Target: HPt domain-containing protein from Bacteroidota bacterium (possibly one domain of it), numbered sequentially: MGVINKVQFTETFQYFDNEIVVEIIDIFLNEYPKRIEDLTKSINDVDYDNLKFNSHSIKGVIANFVAPDVEHQAKELEMMGSEKNMDGVNELFESFKISSAALVEELRELKEQYI

Binder: the starting nanobody, also numbered sequentially, not by an antibody scheme: QVQLQESGGGLVQAGGSLRLSCAASGSISSYELLGWYRQAPGKEREFVAGILRFGLAFYADSVKGRFTISRDNAKNTVYLQMNSLKPEDTAVYYCAVDSRSGKKKNYRNPESYAYWGQGTQVTVSS

Predicted complex (target, then binder):
């Protein structure tokens, strides 16, 4: 149904105070627009090193929230930077923006369970 | 139980950089929360940086943008890259890992950490 594996999300965060889970989610929600902006600039500038770096960074953060399809798309973007290949990057990035926006909305909903 | 040993401290001029390492005696890959704390003379031990299993990092406001925490599970090591150092960063720096117990955790709370290193001195001269 959604992009987050909710069983594994609960297992990951069961050991944290609710206020800490809210804070972890809010850190990502607050940083997300800038992360998308940096990826966009990397693609527009044909900046392979920054595409690799920024994709790797967001992939790691997404892994904490257990959204494997979104994480995989970030890995594909990272690989495009590593391989110095922008063929198909715009289609991949548009798809990634859609799935990562869905992740953002699911995190907003999940956060309410911890407030 | 795991034992932690910090290294990489020393004397550095303001504006300089240091990289602290914290070597663990066993695997760190299963610990949910690792952190760095510091204690200046006459002050309480304060949170510096923390990192989750999958790399999400947290920082005290005083170090945000200047310090970077990382973990290398293959080497069982936690790092703290400290850039743009200030005299106010002078302290003994301790690494710590959570207990893996069922207790609820708060990365800003020293009681969330079960195992602590002995510390490494960082001195920043003006």
């Amino acid at each position: 149904m959604g992009v987050i594996n909710k069983v594994q999300f609960t297992e990951t965060f069961q050991y944290f105070d609710n206020e800490i889970v809210v804070e972890i989610i809010d850190i990502f929600l607050n940083e997300y627009p800038k992360r998308i902006e940096d990826l966009t600039k990397s693609i527009n500038d044909v900046d392979y090193d920054n595409l690799k770096f920024n994709s790797h960074s967001i992939k790691g953060v997404i892994a904490n929230f257990v959204a494997p399809d979104v994480e995989h798309q970030a890995k594909e973007l990272e690989m495009m930077g590593s391989e110095k290949n922008m063929d198909g990057v715009n289609e991949l990035f548009e798809s990634f923006k859609i799935s990562s926006a869905a992740l953002v909305e699911e995190l907003r909903e999940l956060k309410e369970q911890y407030i | 139980q795991v034992q932690l040993q910090e290294s990489g401290g020393g004397l550095v001029q303001a504006g300089g950089s240091l990289r602290l390492s914290c070597a663990a005696s066993g695997s760190i890959s299963s610990y949910e929360l690792l952190g760095w704390y510091r204690q200046a003379p006459g002050k309480e031990r304060e949170f510096v940086a923390g990192i989750l299993r999958f790399g999400l990092a947290f920082y005290a406001d005083s170090v945000k943008g200047r310090f970077t925490i990382s973990r290398d599970n293959a080497k069982n090591t936690v790092y703290l890259q400290m850039n743009s150092l200030k005299p106010e960063d002078t302290a003994v720096y301790y690494c710590a890992v959570d207990s893996r117990s069922g207790k609820k955790k708060n990365y800003r709370n020293p009681e969330s950490y079960a195992y602590w290193g002995q510390g490494t001195q960082v001195t920043v001269s003006s």

Every structure and effect below is computed: a structure prediction model's score for the interface, not a laboratory assay, decides each label.

## Mutant 1: tyrosine 107 to phenylalanine

Problem: The starting nanobody is the first working design. How does mutating tyrosine 107 to phenylalanine, in CDR3, change predicted affinity for the target?

Solution: It probably leaves it unchanged, so the working design stays as it is. The binder's Tyr107 lies against the target's Ile20 and Glu23 and hydrogen-bonds to Glu23. Phe107 keeps both neighbors but loses the hydrogen bond. In this setting, that one polar link probably adds little.

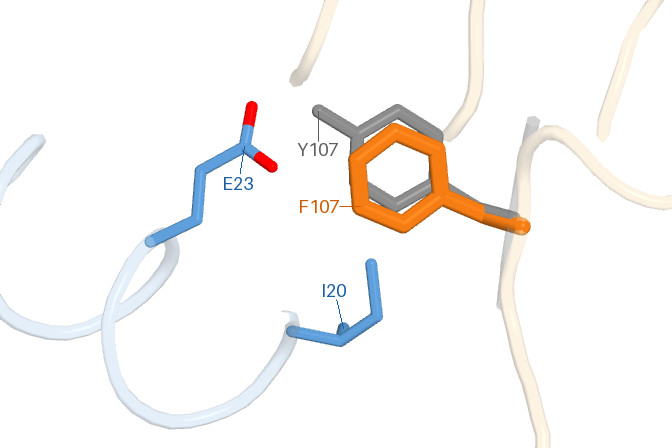
Tyrosine 107 to phenylalanine, with the old side chain in gray, the new one in orange and target residues Ile20 and Glu23 in blue. These views use one predicted model apiece and draw its polar contacts as dashes; a bond that most other predictions lack is treated as absent in the text.

## Mutant 2: serine 101 to glycine, tyrosine 107 to asparagine

Problem: Is the variant carrying serine 101 to glycine and tyrosine 107 to asparagine, both in CDR3, worth synthesizing if my goal is tighter predicted binding?

Solution: Probably not; predicted binding looks unchanged, and the working design stands. Ser101 has no steady target contact, and Gly101 only brushes the target's Tyr15. Asn107 gives up the hydrogen bond to Glu23 and keeps just a light touch on Ile20. Meanwhile the binder's Phe58 gains contact with Glu23, which may offset part of that loss.

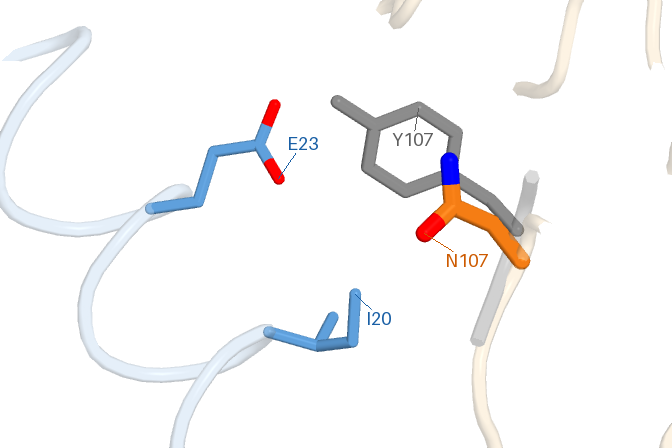
Tyrosine 107 to asparagine, with target residues Ile20 and Glu23.

## Mutant 3: phenylalanine 58 to alanine

Problem: Could you kindly advise me whether mutating phenylalanine 58 to alanine, in CDR2, weakens or strengthens the predicted grip of this binder on the target?

Solution: It strengthens it, by prediction, and Ala58 enters the working design. Phe58 rests on the target's Ile24 and Ile27; Ala58 only grazes Ile27. Its neighbors make up ground: Leu33 reaches Phe16, Leu56 reaches Ile27 and Tyr107 reaches Ile24, though Lys104 loses Asp17. Perhaps the smaller side chain lets the surrounding residues settle closer.

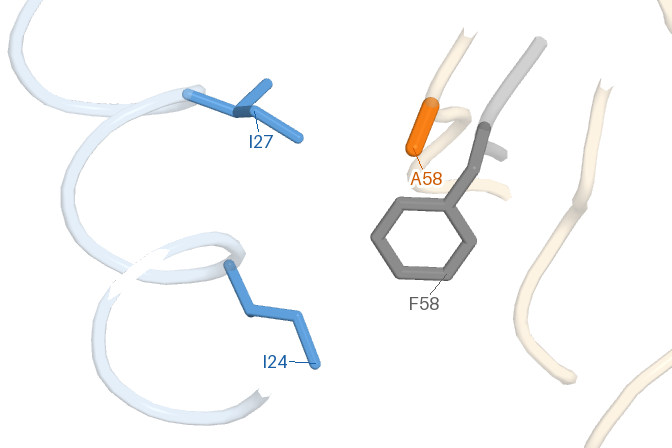
Phenylalanine 58 to alanine, with target residues Ile24 and Ile27.

## Mutant 4: tyrosine 107 to glycine, arginine 108 to proline

Problem: For the variant combining tyrosine 107 to glycine with arginine 108 to proline, in CDR3, indicate the direction of any change in predicted binding to the target.

Solution: Sharply downward: binding is predicted to deteriorate by a large margin, and the pair is dropped. In the working design, Tyr107 contacts Ile20, Glu23 and Ile24 and hydrogen-bonds to Glu23, while Arg108 forms a salt bridge with Glu23. The model cannot place the mutant reliably, so its contacts can't be read. Neither glycine nor proline has a side chain that can replace those polar and charged links, a likely reason for the drop, but the two mutations can't be judged separately.

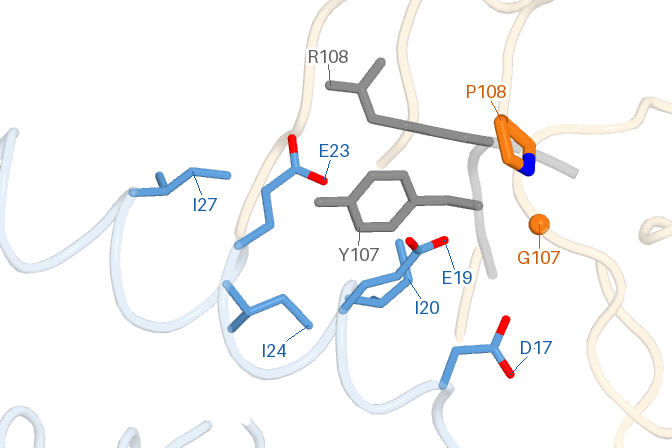
Tyrosine 107 to glycine and arginine 108 to proline, laid onto the earlier design's pose, with target residues Asp17, Glu19, Ile20, Glu23, Ile24 and Ile27.

## Mutant 5: tyrosine 107 to asparagine

Problem: How does mutating tyrosine 107 to asparagine, this time alone and with Ala58 in place, change predicted affinity for the target?

Solution: It probably lowers it a great deal, and Tyr107 stays. That tyrosine touches Ile20, Glu23 and Ile24 and hydrogen-bonds to Glu23; no dependable position is predicted for Asn107. The same mutation, paired with glycine 101, made little difference in the starting nanobody. One possible reading is that, without Phe58, the interface leans harder on the large aromatic side chain at 107.

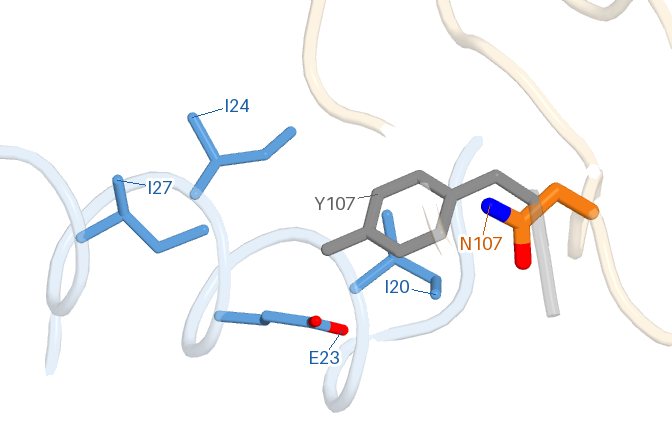
Tyrosine 107 to asparagine, with target residues Ile20, Glu23, Ile24 and Ile27.

## Mutant 6: leucine 52 to proline

Problem: Is the leucine 52 to proline variant, altered in CDR2, worth synthesizing if my goal is tighter predicted binding?

Solution: No, it probably binds worse, and Leu52 is kept. The leucine sits against the target's Phe16 and Ile24, a greasy pairing. The mutant has no trustworthy predicted placement, so there are no new contacts to compare. Proline is also nonpolar, but it is smaller and more rigid, and likely fills this spot less well.

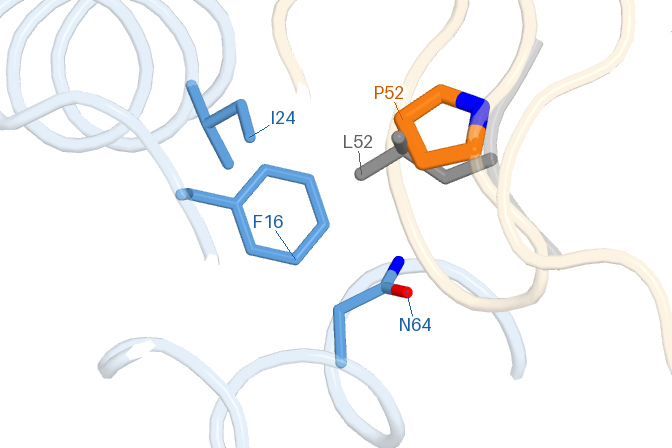
Leucine 52 to proline, laid onto the earlier design's pose, with target residues Phe16, Ile24 and Asn64.

## Mutant 7: glutamate 32 to phenylalanine, asparagine 106 to aspartate

Problem: Could you kindly advise me whether glutamate 32 to phenylalanine, in CDR1, together with asparagine 106 to aspartate, in CDR3, weakens or strengthens the predicted grip of this binder on the target?

Solution: It weakens it, by prediction, and neither mutation is kept. Glu32 lies along the target's Phe16. Asn106 touches Asp17 and Ile20 and hydrogen-bonds to Asp17. The model is unsure where the mutant sits. An aspartate at 106 would put a negative charge near the target's own Asp17, which may repel it, but the pair was tested only together, so the blame can't be assigned.

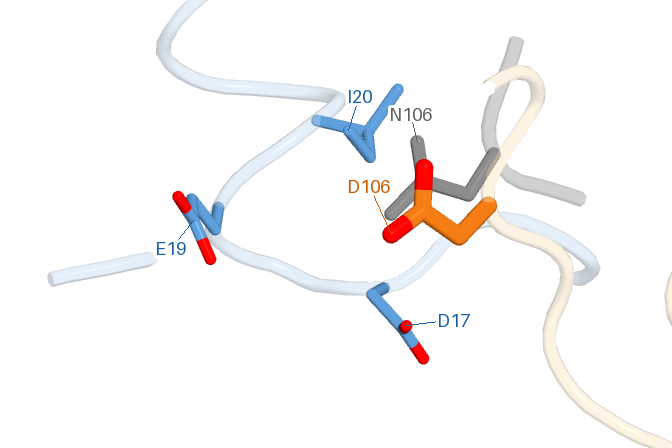
Asparagine 106 to aspartate, with target residues Asp17, Glu19 and Ile20.

## Mutant 8: glutamate 32 to glutamine, lysine 105 to tyrosine

Problem: For the variant with glutamate 32 to glutamine, in CDR1, and lysine 105 to tyrosine, in CDR3, indicate the direction of any change in predicted binding to the target.

Solution: Upward: binding is predicted to improve, and both mutations join the working design. Gln32 stays against Phe16, as Glu32 did. Tyr105 keeps the backbone-to-backbone hydrogen bonds with the target's Tyr15 and Asp17 and still lies on Tyr15 and Phe16. Leu33 loses its firm contact with Phe16. So the contact list doesn't explain the gain; an aromatic ring beside Tyr15 and Phe16 may help, but the two mutations' shares are unknown.

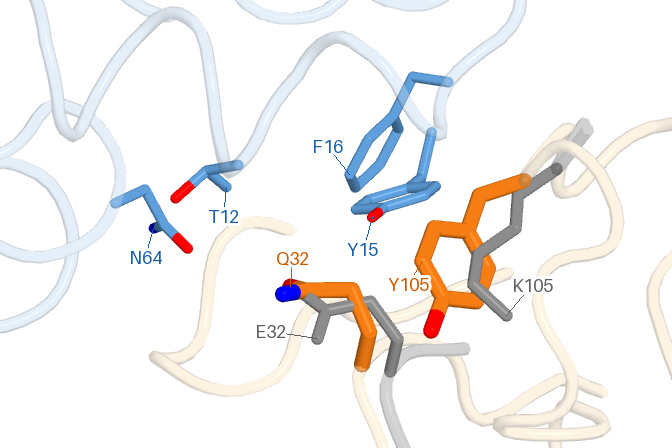
Lysine 105 to tyrosine and glutamate 32 to glutamine, with target residues Thr12, Tyr15, Phe16 and Asn64.

## Mutant 9: alanine 58 to leucine

Problem: How does mutating alanine 58 to leucine, in CDR2, change predicted affinity for the target?

Solution: It probably lowers it, so Ala58 remains. Leu58 makes only glancing contact with the target's Ile24 and Ile27, little more than alanine's touch on Ile27. Leu52 gains Phe16, but Gln32 loses Phe16, Leu56 loses Ile27 and Asn106 loses its hydrogen bond to Asp17. The extra bulk seems to disturb its neighbors without earning a solid contact itself.

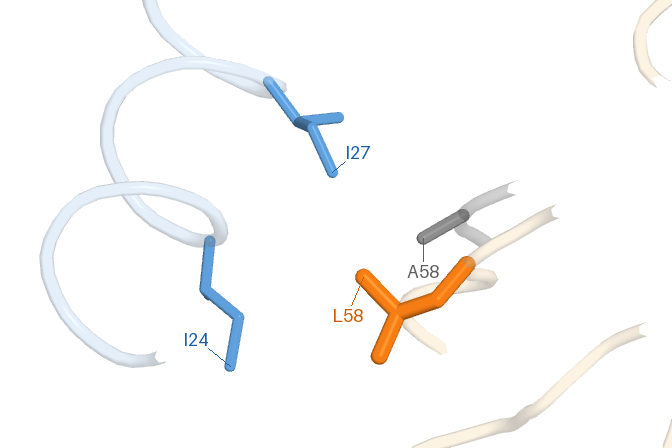
Alanine 58 to leucine, with target residues Ile24 and Ile27.

## Mutant 10: leucine 56 to aspartate

Problem: Is the leucine 56 to aspartate variant, altered in CDR2, worth synthesizing if my goal is tighter predicted binding?

Solution: No, it probably binds far worse, and Leu56 stays. In the working design this leucine rests on the target's Ile27. With aspartate there, the predicted arrangement is too uncertain to interpret. A negative charge is a poor partner for a greasy isoleucine, which likely accounts for much of the loss.

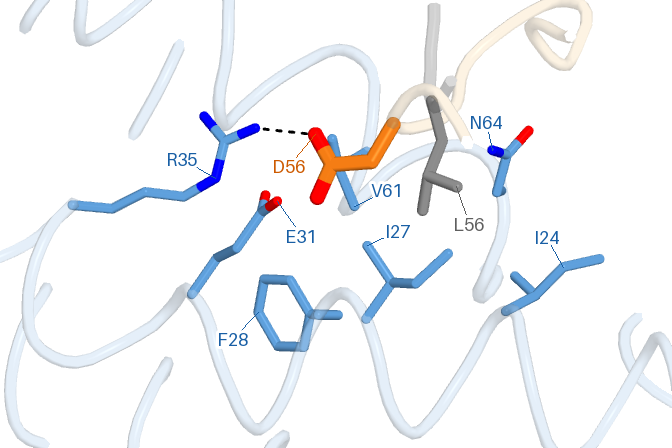
Leucine 56 to aspartate, with target residues Ile24, Ile27, Phe28, Glu31, Arg35, Val61 and Asn64.

## Mutant 11: arginine 108 to tyrosine

Problem: Could you kindly advise me whether mutating arginine 108 to tyrosine, in CDR3, weakens or strengthens the predicted grip of this binder on the target?

Solution: Neither; the grip is predicted to be essentially unchanged, and the working design keeps Arg108. Arginine's salt bridge with the target's Glu23 gives way to a hydrogen bond from Tyr108 to the same residue, plus contact with Ile20 and Glu23. Tyr107 loses its contact with Ile24. The gains and losses plausibly balance.

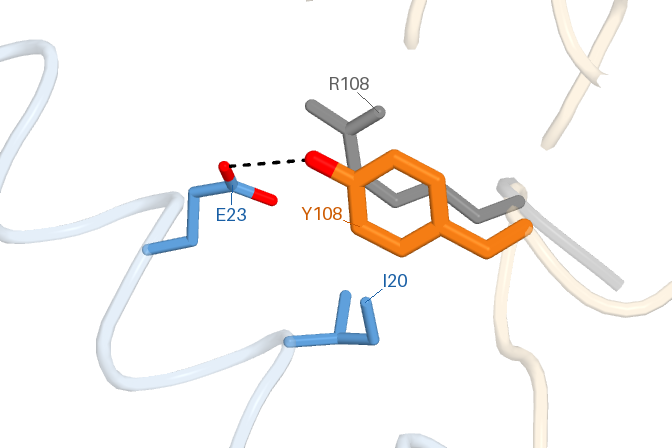
Arginine 108 to tyrosine, with target residues Ile20 and Glu23.

## Mutant 12: leucine 33 to isoleucine, tyrosine 107 to phenylalanine, arginine 108 to tyrosine

Problem: For the variant with leucine 33 to isoleucine, in CDR1, and tyrosine 107 to phenylalanine and arginine 108 to tyrosine, in CDR3, indicate the direction of any change in predicted binding to the target.

Solution: Upward: binding is predicted to improve, and all three mutations are carried forward. Ile33 sits firmly on Phe16, where Leu33 only grazed it. Phe107 keeps Ile20 and Ile24 but gives up Glu23, to which Tyr108 now hydrogen-bonds. Leu52 gains Phe16, and the backbones of Phe54 and Gly55 hydrogen-bond to the target's Asn64. Tyrosine 108 alone changed little in this same working design, so the gain likely depends on isoleucine 33, phenylalanine 107 or the combination.

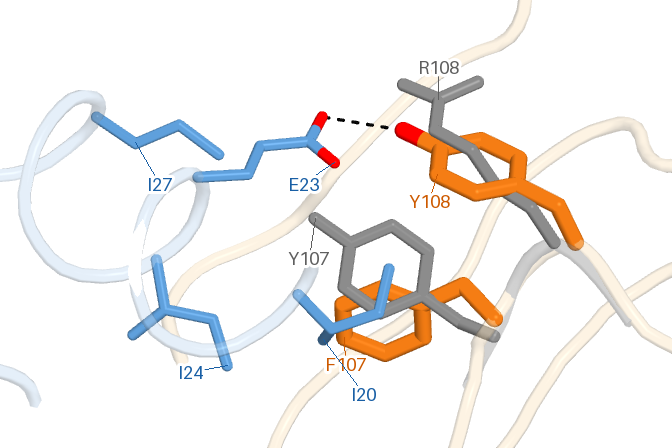
Tyrosine 107 to phenylalanine and arginine 108 to tyrosine, with target residues Ile20, Glu23, Ile24 and Ile27.

## Mutant 13: alanine 58 to leucine

Problem: How does mutating alanine 58 to leucine change predicted affinity for the target, now that 33, 107 and 108 have changed?

Solution: It probably raises it, and Leu58 enters the working design. Ala58 only skims Glu23 and Ile27; Leu58 contacts both firmly. The same mutation was predicted to hurt before those three changes. The altered surroundings probably give leucine's bulk a place to rest.

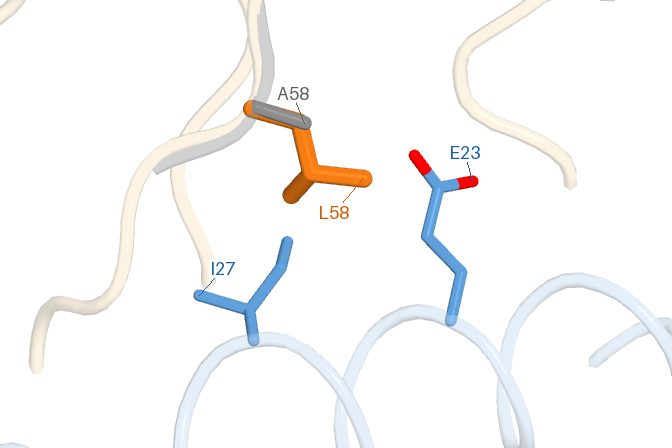
Alanine 58 to leucine, with target residues Glu23 and Ile27.

## Mutant 14: aspartate 98 to glutamate, alanine 114 to glutamate

Problem: Is the variant with aspartate 98 to glutamate and alanine 114 to glutamate, both in CDR3, worth synthesizing if my goal is tighter predicted binding?

Solution: Probably not; predicted binding looks unchanged, and the working design is left alone. Neither position has a steady target contact before or after mutation. With no partner on the target, the altered side chains likely have little direct influence.

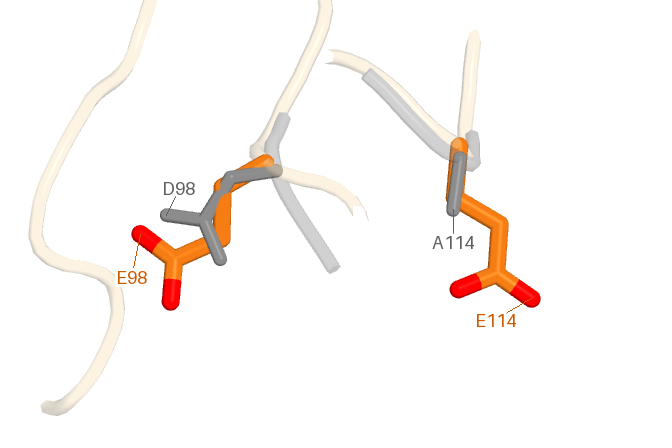
Aspartate 98 to glutamate and alanine 114 to glutamate, with no target residue close enough to be drawn.

## Mutant 15: phenylalanine 107 to arginine

Problem: Could you kindly advise me whether mutating phenylalanine 107 to arginine, in CDR3, weakens or strengthens the predicted grip of this binder on the target?

Solution: It weakens it greatly, by prediction, and Phe107 stays. Arg107 still touches Ile20 and even gains a salt bridge with Glu23. Yet Tyr105 trades Tyr15 for Ile20, Asn106 loses Ile20, and Gly55 loses its backbone hydrogen bond to Asn64. The new charge pair apparently doesn't repay the disruption around it.

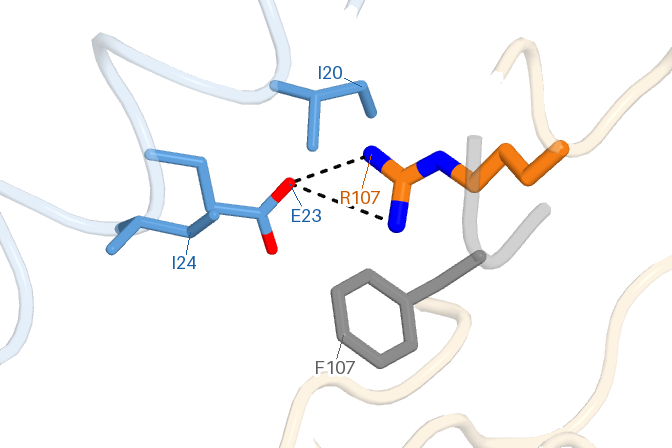
Phenylalanine 107 to arginine, with target residues Ile20, Glu23 and Ile24.

## The final design

The best design is the mutant 13 version, predicted to bind far better than the starting nanobody. It carries Gln32, Ile33, Leu58, Tyr105, Phe107 and Tyr108.

Final binder: QVQLQESGGGLVQAGGSLRLSCAASGSISSYQILGWYRQAPGKEREFVAGILRFGLALYADSVKGRFTISRDNAKNTVYLQMNSLKPEDTAVYYCAVDSRSGKKYNFYNPESYAYWGQGTQVTVSS

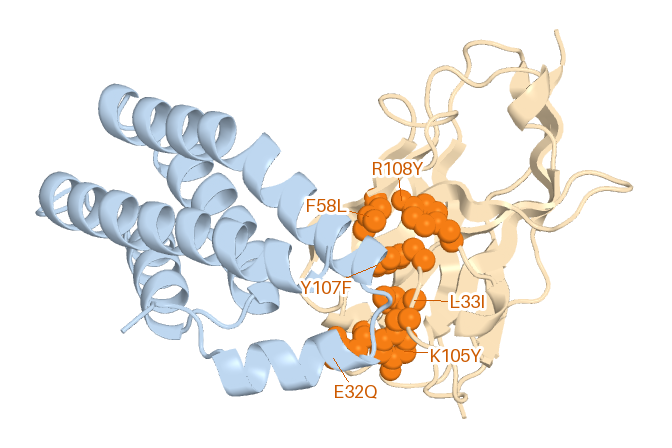
The whole final complex, with the target in pale blue, the binder in pale orange and the side chains that differ from the start as orange spheres.

## What this target wants from a binder

The predictions favor a greasy CDR2. Leu52 meets the target's Phe16 and Ile24, and Leu56 meets Ile24, Ile27, Val61 and Phe65. Proline at 52 and, more severely, aspartate at 56 are disfavored. Position 58 depends on context: alanine beats phenylalanine early, while leucine helps only after 33, 107 and 108 change. Phe54 and Gly55 hold Asn64 through their backbones in the final model, but neither was mutated.

In CDR1, Gln32 and Ile33 both meet Phe16. Each arrived with other mutations, so its own value remains open.

In CDR3, position 107 favors an aromatic side chain against Ile20. Tyrosine and phenylalanine look interchangeable in the starting nanobody, whereas arginine is strongly disfavored later, and asparagine's effect depends on context. Position 108 appears to want a partner for Glu23; arginine and tyrosine both serve. Tyrosine at 105 suits Tyr15 and Phe16, though it was tested only alongside glutamine 32. Asn106 hydrogen-bonds to Asp17, and aspartate there is suspect but was never isolated.

Above all, the predictions favor keeping charge away from the greasy contacts, and not counting on a new salt bridge to make up for neighbors it displaces. They also favor retesting a rejected mutation when its surroundings change.